Q: The target is an ASCH domain-containing protein from Thermoprotei, and the binder is a nanobody.

Target sequence: MKKLVFKLEYAGKILTGEKKTTIRLNTDLKEGETVEVYVGHVRIGRAIIKRINRKKLNELTDEEIKADGFSSREALLRELAKIYGMKRINSNPDVYIIEFSLI

Starting nanobody: EVQLVESGGGVVQPGGSLRLSCAASGFNLSNDFVYWYRQAAGIERELIASIIDEDSILYVDSVKGRFTISRDNSENTMYLQMNSLRAEDTGLYYCARHEVKDYPDGYEVDPDKYYWGQGTLVTVSS

Predicted starting complex, target first:
Amino acid sequence: MKKLVFKLEYAGKILTGEKKTTIRLNTDLKEGETVEVYVGHVRIGRAIIKRINRKKLNELTDEEIKADGFSSREALLRELAKIYGMKRINSNPDVYIIEFSLI
Amino acid sequence: EVQLVESGGGVVQPGGSLRLSCAASGFNLSNDFVYWYRQAAGIERELIASIIDEDSILYVDSVKGRFTISRDNSENTMYLQMNSLRAEDTGLYYCARHEVKDYPDGYEVDPDKYYWGQGTLVTVSS
């Protein structure tokens, strides 16, 4: 069973249900898959992958970015650039909006 | 081909020291979770040391204070320094890693995506 480990700063939003998505440029997660969810080193429980939506990076709405737990588009882009590189981000790649539900 | 190759095992007297190496090839060792395991004859493989989360280092009680795990990403190698060796430390020593995928809000670990070496033998006897 795969483990999704979130940074501690998202603990409140995940526990309250404000954050129900994680955004990535690639994924091998499947709709209906069960995963373990951690925040830092603390196991929160299991979640089911409800939906995986694919769109272009520039098609992300401000609402989707905020719901993913980022304060702004610029904040998300900065983190994406650290992981995937600025050239990849500037090419307007596909992104995956992965919705999960704690069970 | 992805490989982990352990070396540095041998025969040593009680109280002695050995330094084990684990060279990675076919991929670059990154911020993956890295582990040392050992297996004595007739016993299941046991975790003894790990590097997880950026530099969180864990040891089982039986090796704390005697063994030191480390990683040198520029040499694509991890190490186990073993001091004050005891007869009960005798066994095959394996290195392992889990692939860790970083994402903007955290990371993902797949327990089915990790790699083992073939082991290096450590014998502690008079």

How does this design sit on the target?

A: Every structure and outcome here is a computed prediction, with no binding measurements behind it. Residues are numbered sequentially along each chain, not by an antibody scheme.

The binder's CDR3 loop makes most of the contact. Its Asp105, Tyr107 and Val109 pair backbone to backbone with target Lys7, Val5 and Lys3. Binder Lys101, Asp105 and Glu108 form salt bridges with target Asp28, Lys19 and Arg24, respectively, and binder Pro104 rests on a largely hydrophobic patch. From CDR2, Asp53 hydrogen-bonds to target His41. This design is the baseline until a variant improves on it.

Q: Would Glu54Asp hurt how this binder sticks to the target?

A: No, it is predicted to have no real effect. This CDR2 replacement shortens the side chain and keeps its charge, and neither version holds a lasting contact with the target. The baseline stays.

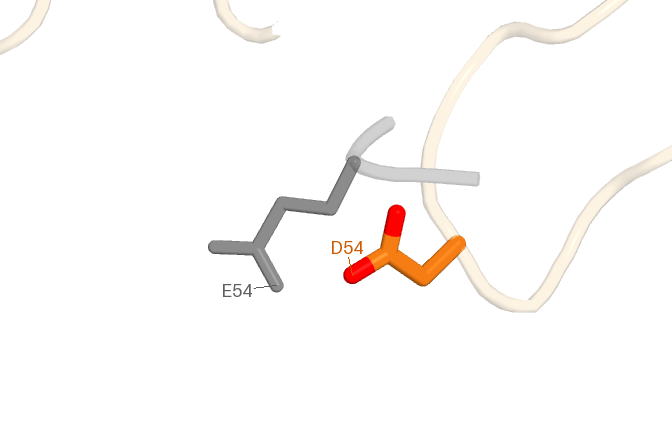
Glu54Asp, with the old side chain gray and the new one orange; target residues, blue in close-ups, are too distant to appear here. Each close-up shows one of several predicted models, with close polar atoms joined by dashes; some don't hold up in repeat predictions, and the text doesn't count them.

Q: Assess whether Asp53Asn with Pro104Asp damages binding.

A: It does; predicted binding suffers. In the baseline, Asp53 bonds to target His41, and Pro104 lies against target Phe70, Leu76, Glu79, Leu80 and Ile83. The variant cannot be placed reliably, so its contacts are unknown. A charge beside that greasy patch may be costly, but the two replacements cannot be separated here.

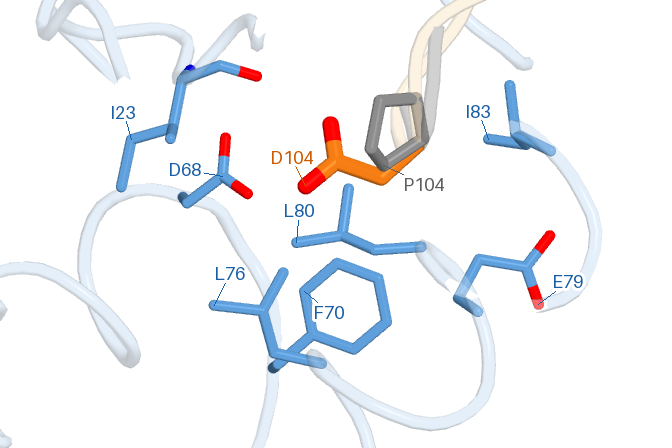
Pro104Asp, with target residues including Phe70, Leu76, Glu79, Leu80 and Ile83.

Q: How does Pro104Gly with Glu108Arg look for binding?

A: Very poor; modelled binding deteriorates sharply, and no trustworthy pose emerges. Glycine removes the proline ring, while arginine puts a positive charge where binder Glu108 paired with target Arg24. Repulsion there is a plausible contributor.

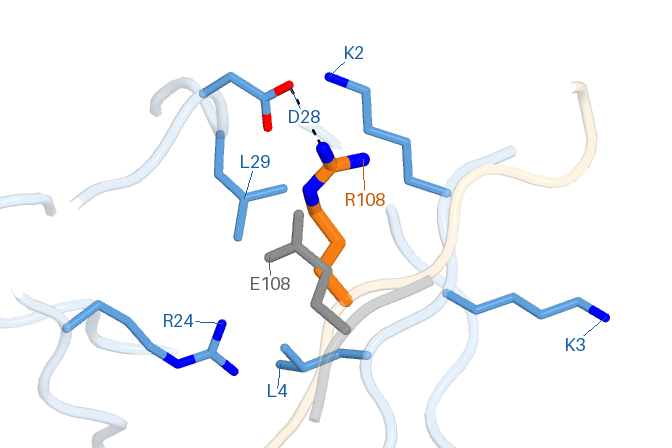
Glu108Arg, with target residues including Leu4, Arg24 and Asp28.

Q: Would Tyr103Phe with Pro104Gly hurt binding?

A: Yes, the pair is predicted to hurt. Phenylalanine lacks the tyrosine hydroxyl but still leans on target Arg24. Glycine keeps the backbone hydrogen bond to target Lys7 and gives up the hydrophobic patch. Either CDR3 replacement, or their combination, could be responsible.

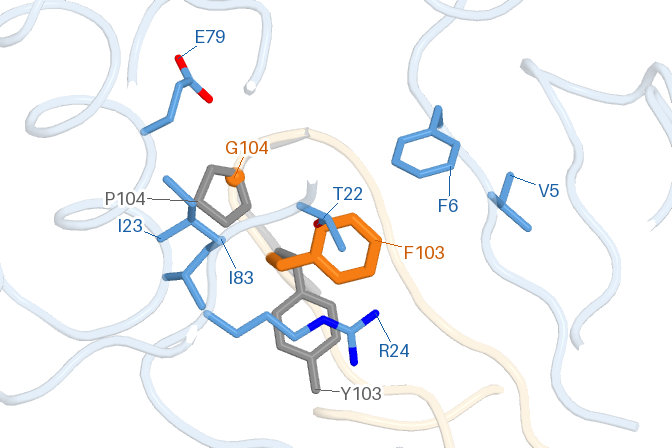
Tyr103Phe and Pro104Gly, with target residues including Arg24, Glu79 and Ile83.

Q: Assess whether Pro104Leu with Asp105Tyr damages binding.

A: It does, severely, in the prediction. Binder Asp105 normally nestles against target Phe6 and Tyr10, bridges to Lys19 and hydrogen-bonds to Thr22. A bulky, neutral tyrosine probably fits that site badly, though leucine also alters the loop next door. The variant's position is too uncertain to show new contacts.

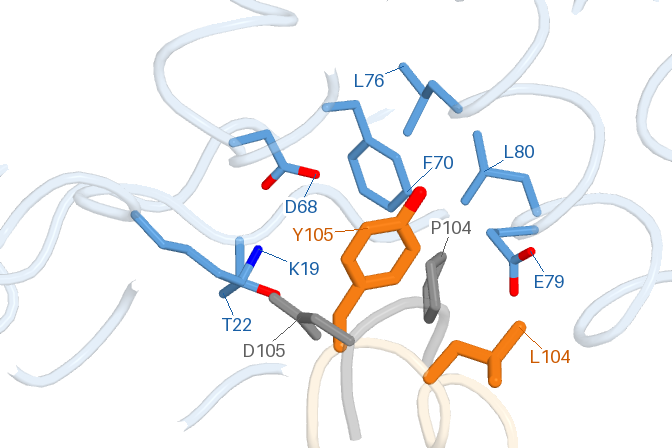
Pro104Leu and Asp105Tyr, with target residues including Lys19, Thr22, Phe70 and Leu76.

Q: How does Asp53Tyr with Asp110Arg look?

A: Poor; computed binding weakens, with no dependable arrangement to inspect. The pair replaces the partner of target His41 and reverses the charge of binder Asp110, which lies against target Lys2. Arginine beside that lysine might be unfavorable, although target Asp28 is also near.

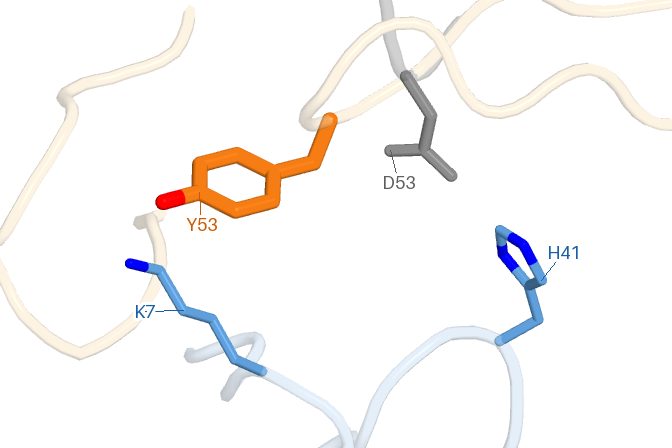
Asp53Tyr, with target Lys7 and His41.

Q: Would Asp53Gly with Tyr103Pro hurt how the binder sticks?

A: Yes, it is expected to hurt badly. Glycine has no side chain to offer target His41, and proline removes the aromatic ring that rested on target Arg24. Proline could also distort the CDR3 backbone, but there is no reliable pose to confirm that.

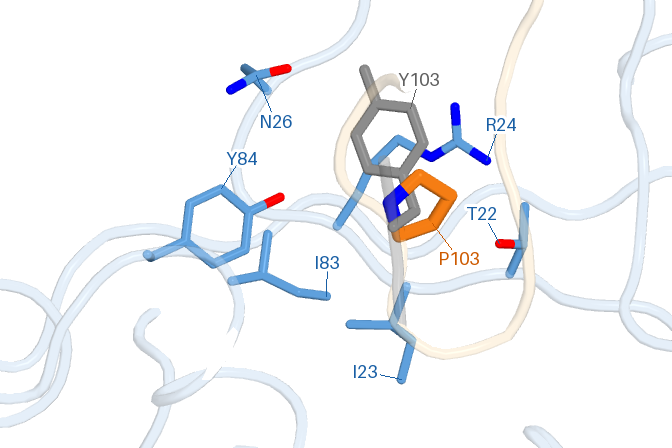
Tyr103Pro, with target residues including Arg24, Asn26 and Tyr84.

Q: Assess whether Asp53Tyr alone damages binding.

A: It doesn't; predicted binding is stable. The hydrogen bond to target His41 disappears and the tyrosine only grazes target Lys7, so that bond seems dispensable. The earlier setback alongside Asp110Arg therefore points to the arginine or to the combination.

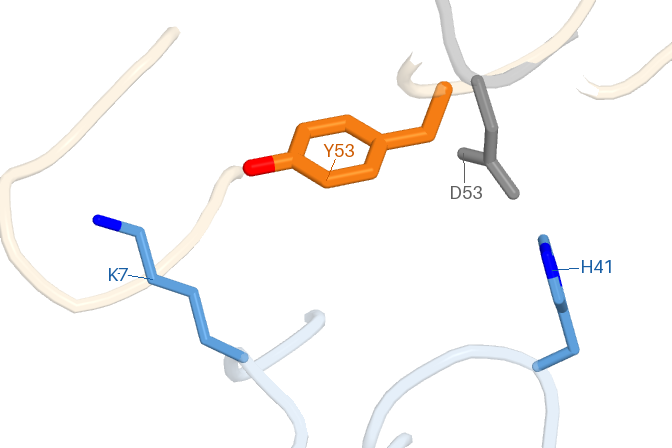
Asp53Tyr, beside target Lys7 and His41.

Q: How does Ser56Asn look for binding?

A: Unremarkable, with modelled binding about the same. This CDR2 serine only brushes target His41, and asparagine finds no consistent partner. Binder Pro111 picks up contact with target Lys2, to no evident benefit.

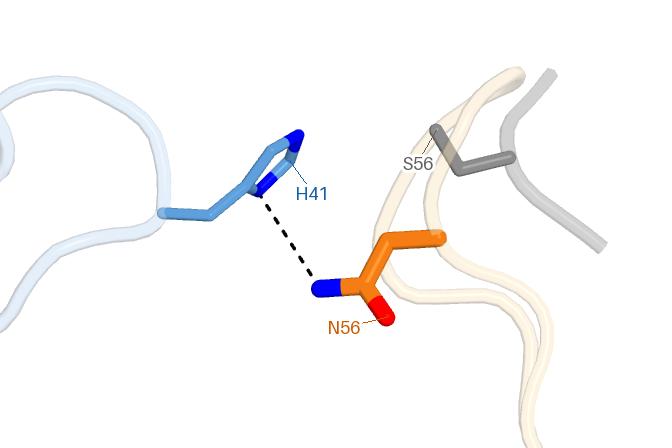
Ser56Asn, with target His41.

Q: Would Asp53Asn alone hurt?

A: No, the prediction shows no real effect. The neutral amide makes only glancing contact with target His41 in place of the hydrogen bond. That makes Pro104Asp the likelier cause of the loss when the two came together.

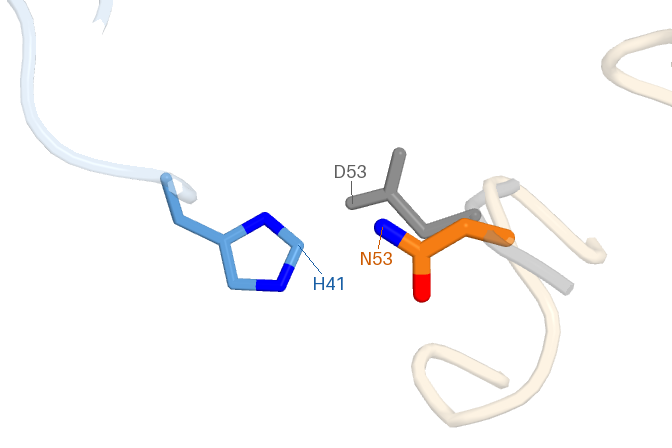
Asp53Asn, with target His41.

Q: Assess whether Glu108Gln damages binding.

A: It doesn't; computed binding holds steady. Glutamine stays against target Leu4, reaches Leu29, and hydrogen-bonds to Arg24 and Asp28. Losing the salt bridge may be offset by those bonds and by removing a negative charge near target Asp28. Binder Pro104 also loses touch with target Glu79.

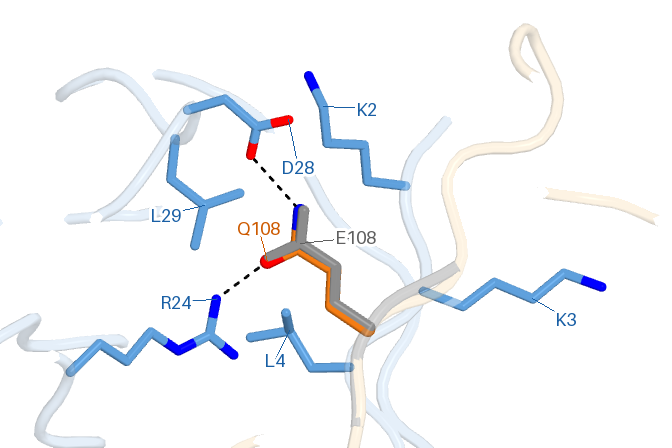
Glu108Gln, with target residues including Leu4, Arg24, Asp28 and Leu29.

Q: How does Asp105Tyr with Asp110Arg look?

A: Very poor; predicted binding falls steeply, and the binder's placement is unresolved. The pair removes the carboxylates that met target Lys19 and lay by target Lys2. Both replacements appeared in earlier unfavorable pairs, but their shares are unknown. The starting design remains the baseline.

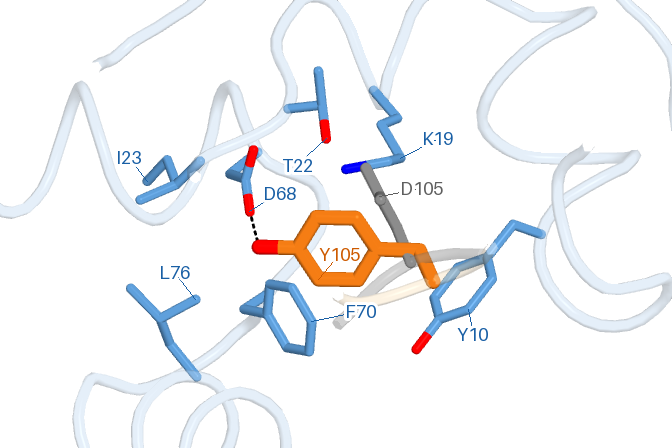
Asp105Tyr, with target residues including Tyr10, Lys19, Thr22 and Asp68.

Q: Would Pro104Gly with Glu108Asp hurt binding?

A: No, it is predicted to help, actually. Binder Gly104 leaves the hydrophobic patch but keeps its backbone bond to target Lys7. The shorter Asp108 lets go of target Leu4 while still bridging to Arg24, and binder Asp110 parts from target Lys2. Elsewhere, binder Phe33 gains contact with target Val5, binder Ser50 hydrogen-bonds to target His41, and binder Ile52 meets target Gly40.

Perhaps a more flexible CDR3 with a shorter acid lets CDR1 and CDR2 settle closer. Pro104Gly fared worse with other partners and Glu108Asp is never seen alone, so the credit goes to the pair. Both enter the baseline.

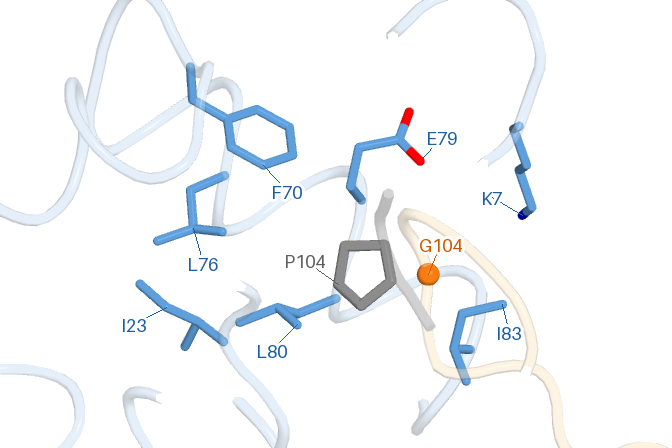
Pro104Gly, with target residues including Lys7, Phe70, Leu76 and Ile83.

Q: Assess whether Gly106Ser damages binding on that baseline.

A: It doesn't; modelled binding improves. This CDR3 glycine only skimmed target Val5, Phe6 and Lys7. Serine sits against target Phe6 and hydrogen-bonds to Arg24, apparently filling a small space with a useful hydroxyl. Binder Asp108 also no longer lies close to the like charge of target Asp28. Ser106 is carried forward.

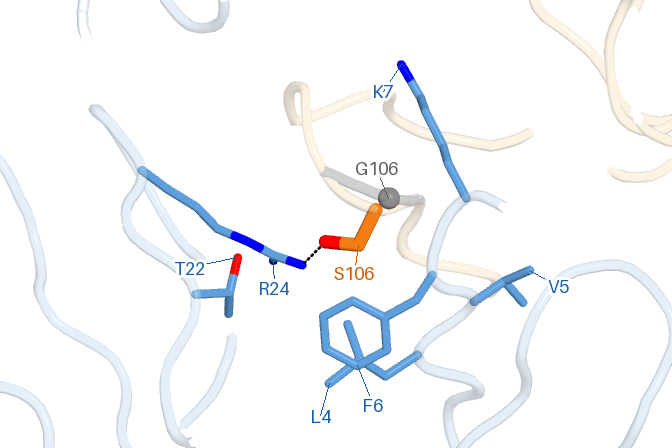
Gly106Ser, with target residues including Val5, Phe6, Lys7 and Arg24.

Q: How does Ile52Tyr look for binding?

A: Very poor; binding is predicted to deteriorate greatly. In CDR2, Ile52 fits against target Gly40 and His41. The larger ring may not have room there, though the variant yields no credible pose to check.

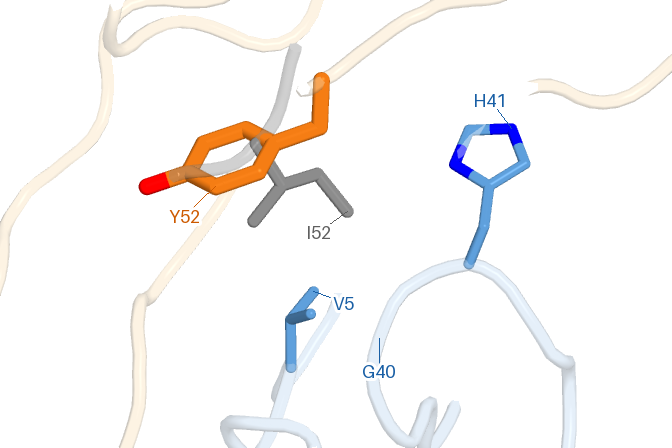
Ile52Tyr, with target Val5, Gly40 and His41.

Q: Would Ser56Asn with Asp105Tyr hurt?

A: Yes, a large loss is predicted, and the complex is left uncertain. Binder Ser56 only brushes target Gly40 and His41, whereas Asp105 holds target Lys19 and Thr22. Ser56Asn alone was neutral on the earlier baseline, so the tyrosine is the likely cause.

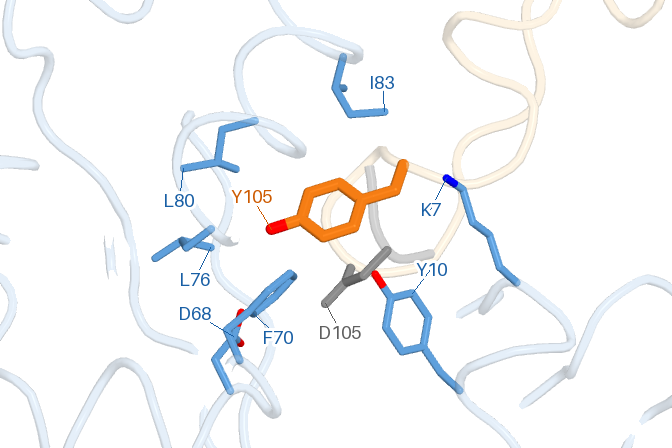
Asp105Tyr, with target residues including Lys7, Tyr10, Asp68 and Phe70.

Q: Assess whether Asp108Thr damages binding.

A: It does; computed binding suffers. Threonine trades the salt bridge to target Arg24 for a hydrogen bond and touches target Lys2. Binder Lys101 and Asp102 lose their bridges to target Asp28 and Lys7, and binder Tyr103 leaves target Arg24. Binder Ile52 and Asp53 gain contact with target Val5 and Lys7, but binder Asp55 nears the like-charged target Glu9.

Since neutral glutamine was tolerated here on the earlier baseline, this wider rearrangement may matter more than charge alone. Asp108 stays.

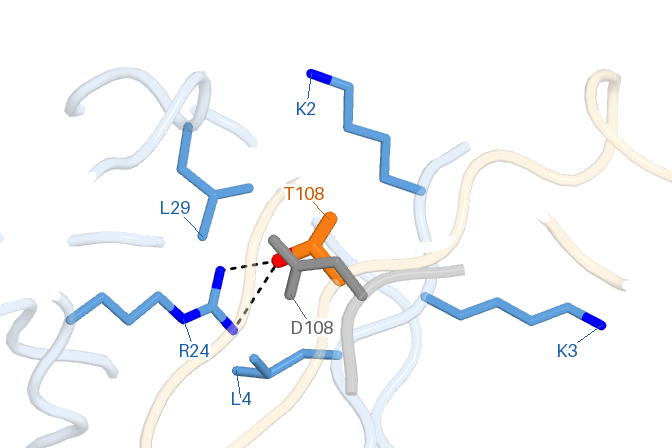
Asp108Thr, with target residues including Lys2, Leu4 and Arg24.

Q: How does Ile52Asp look?

A: Very poor; predicted binding drops sharply. Aspartate loses the isoleucine's hold on target Gly40 and His41 and finds no substitute. Binder Phe33, Ser50 and Lys101 also lose their links to target Val5, His41 and Asp28. New contacts from binder Asp110 to target Lys2 and binder Lys113 to target Asp28 do not compensate. The site seems to need a nonpolar side chain, and Ile52 stays.

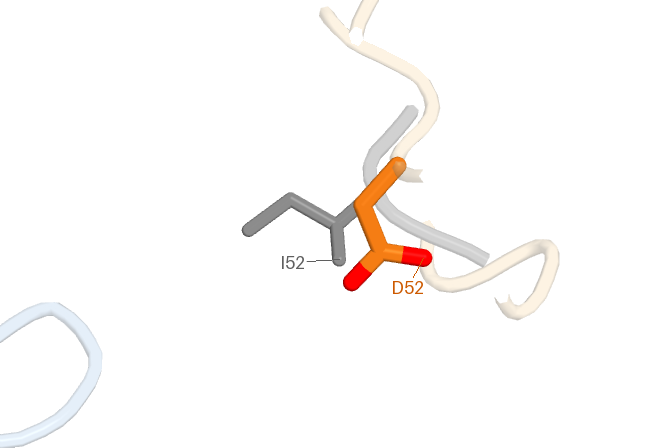
Ile52Asp, with the old binder laid onto the new pose and no target residue near enough to draw.

Q: Which design comes out best overall?

A: The one carrying Pro104Gly, Gly106Ser and Glu108Asp. It is predicted to bind far better than the start, with moderate confidence in the modelled interface.

Its sequence: EVQLVESGGGVVQPGGSLRLSCAASGFNLSNDFVYWYRQAAGIERELIASIIDEDSILYVDSVKGRFTISRDNSENTMYLQMNSLRAEDTGLYYCARHEVKDYGDSYDVDPDKYYWGQGTLVTVSS

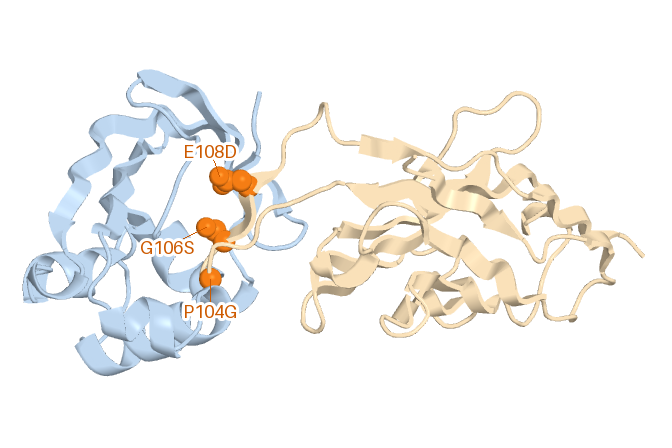
The whole final complex, with the target pale blue, the binder pale orange and the side chains that differ from the start as orange spheres.

Q: What does this target want from a binder?

A: The predictions favor a CDR3 whose backbone pairs with target Lys3, Val5 and Lys7, surrounded by matching charges. Binder Asp105 appears central, engaging target Lys19 and Thr22, while binder Lys101 and Asp102 bridge to target Asp28 and Lys7. Target Arg24 is best served by the binder's aromatic Tyr103, a small hydroxyl at 106, and a short acid at 108 combined with glycine at 104. Outside that loop, they favor compact, hydrophobic Ile52 against target Gly40 and His41, supported by binder Phe33 and Ser50.

The single replacements at binder positions 53, 54 and 56 make little predicted difference. The predictions argue against tyrosine or aspartate at 52 and threonine at 108. On evidence from pairs only, they also disfavor tyrosine at 105, proline at 103, aspartate at 104 and arginine at 108 or 110.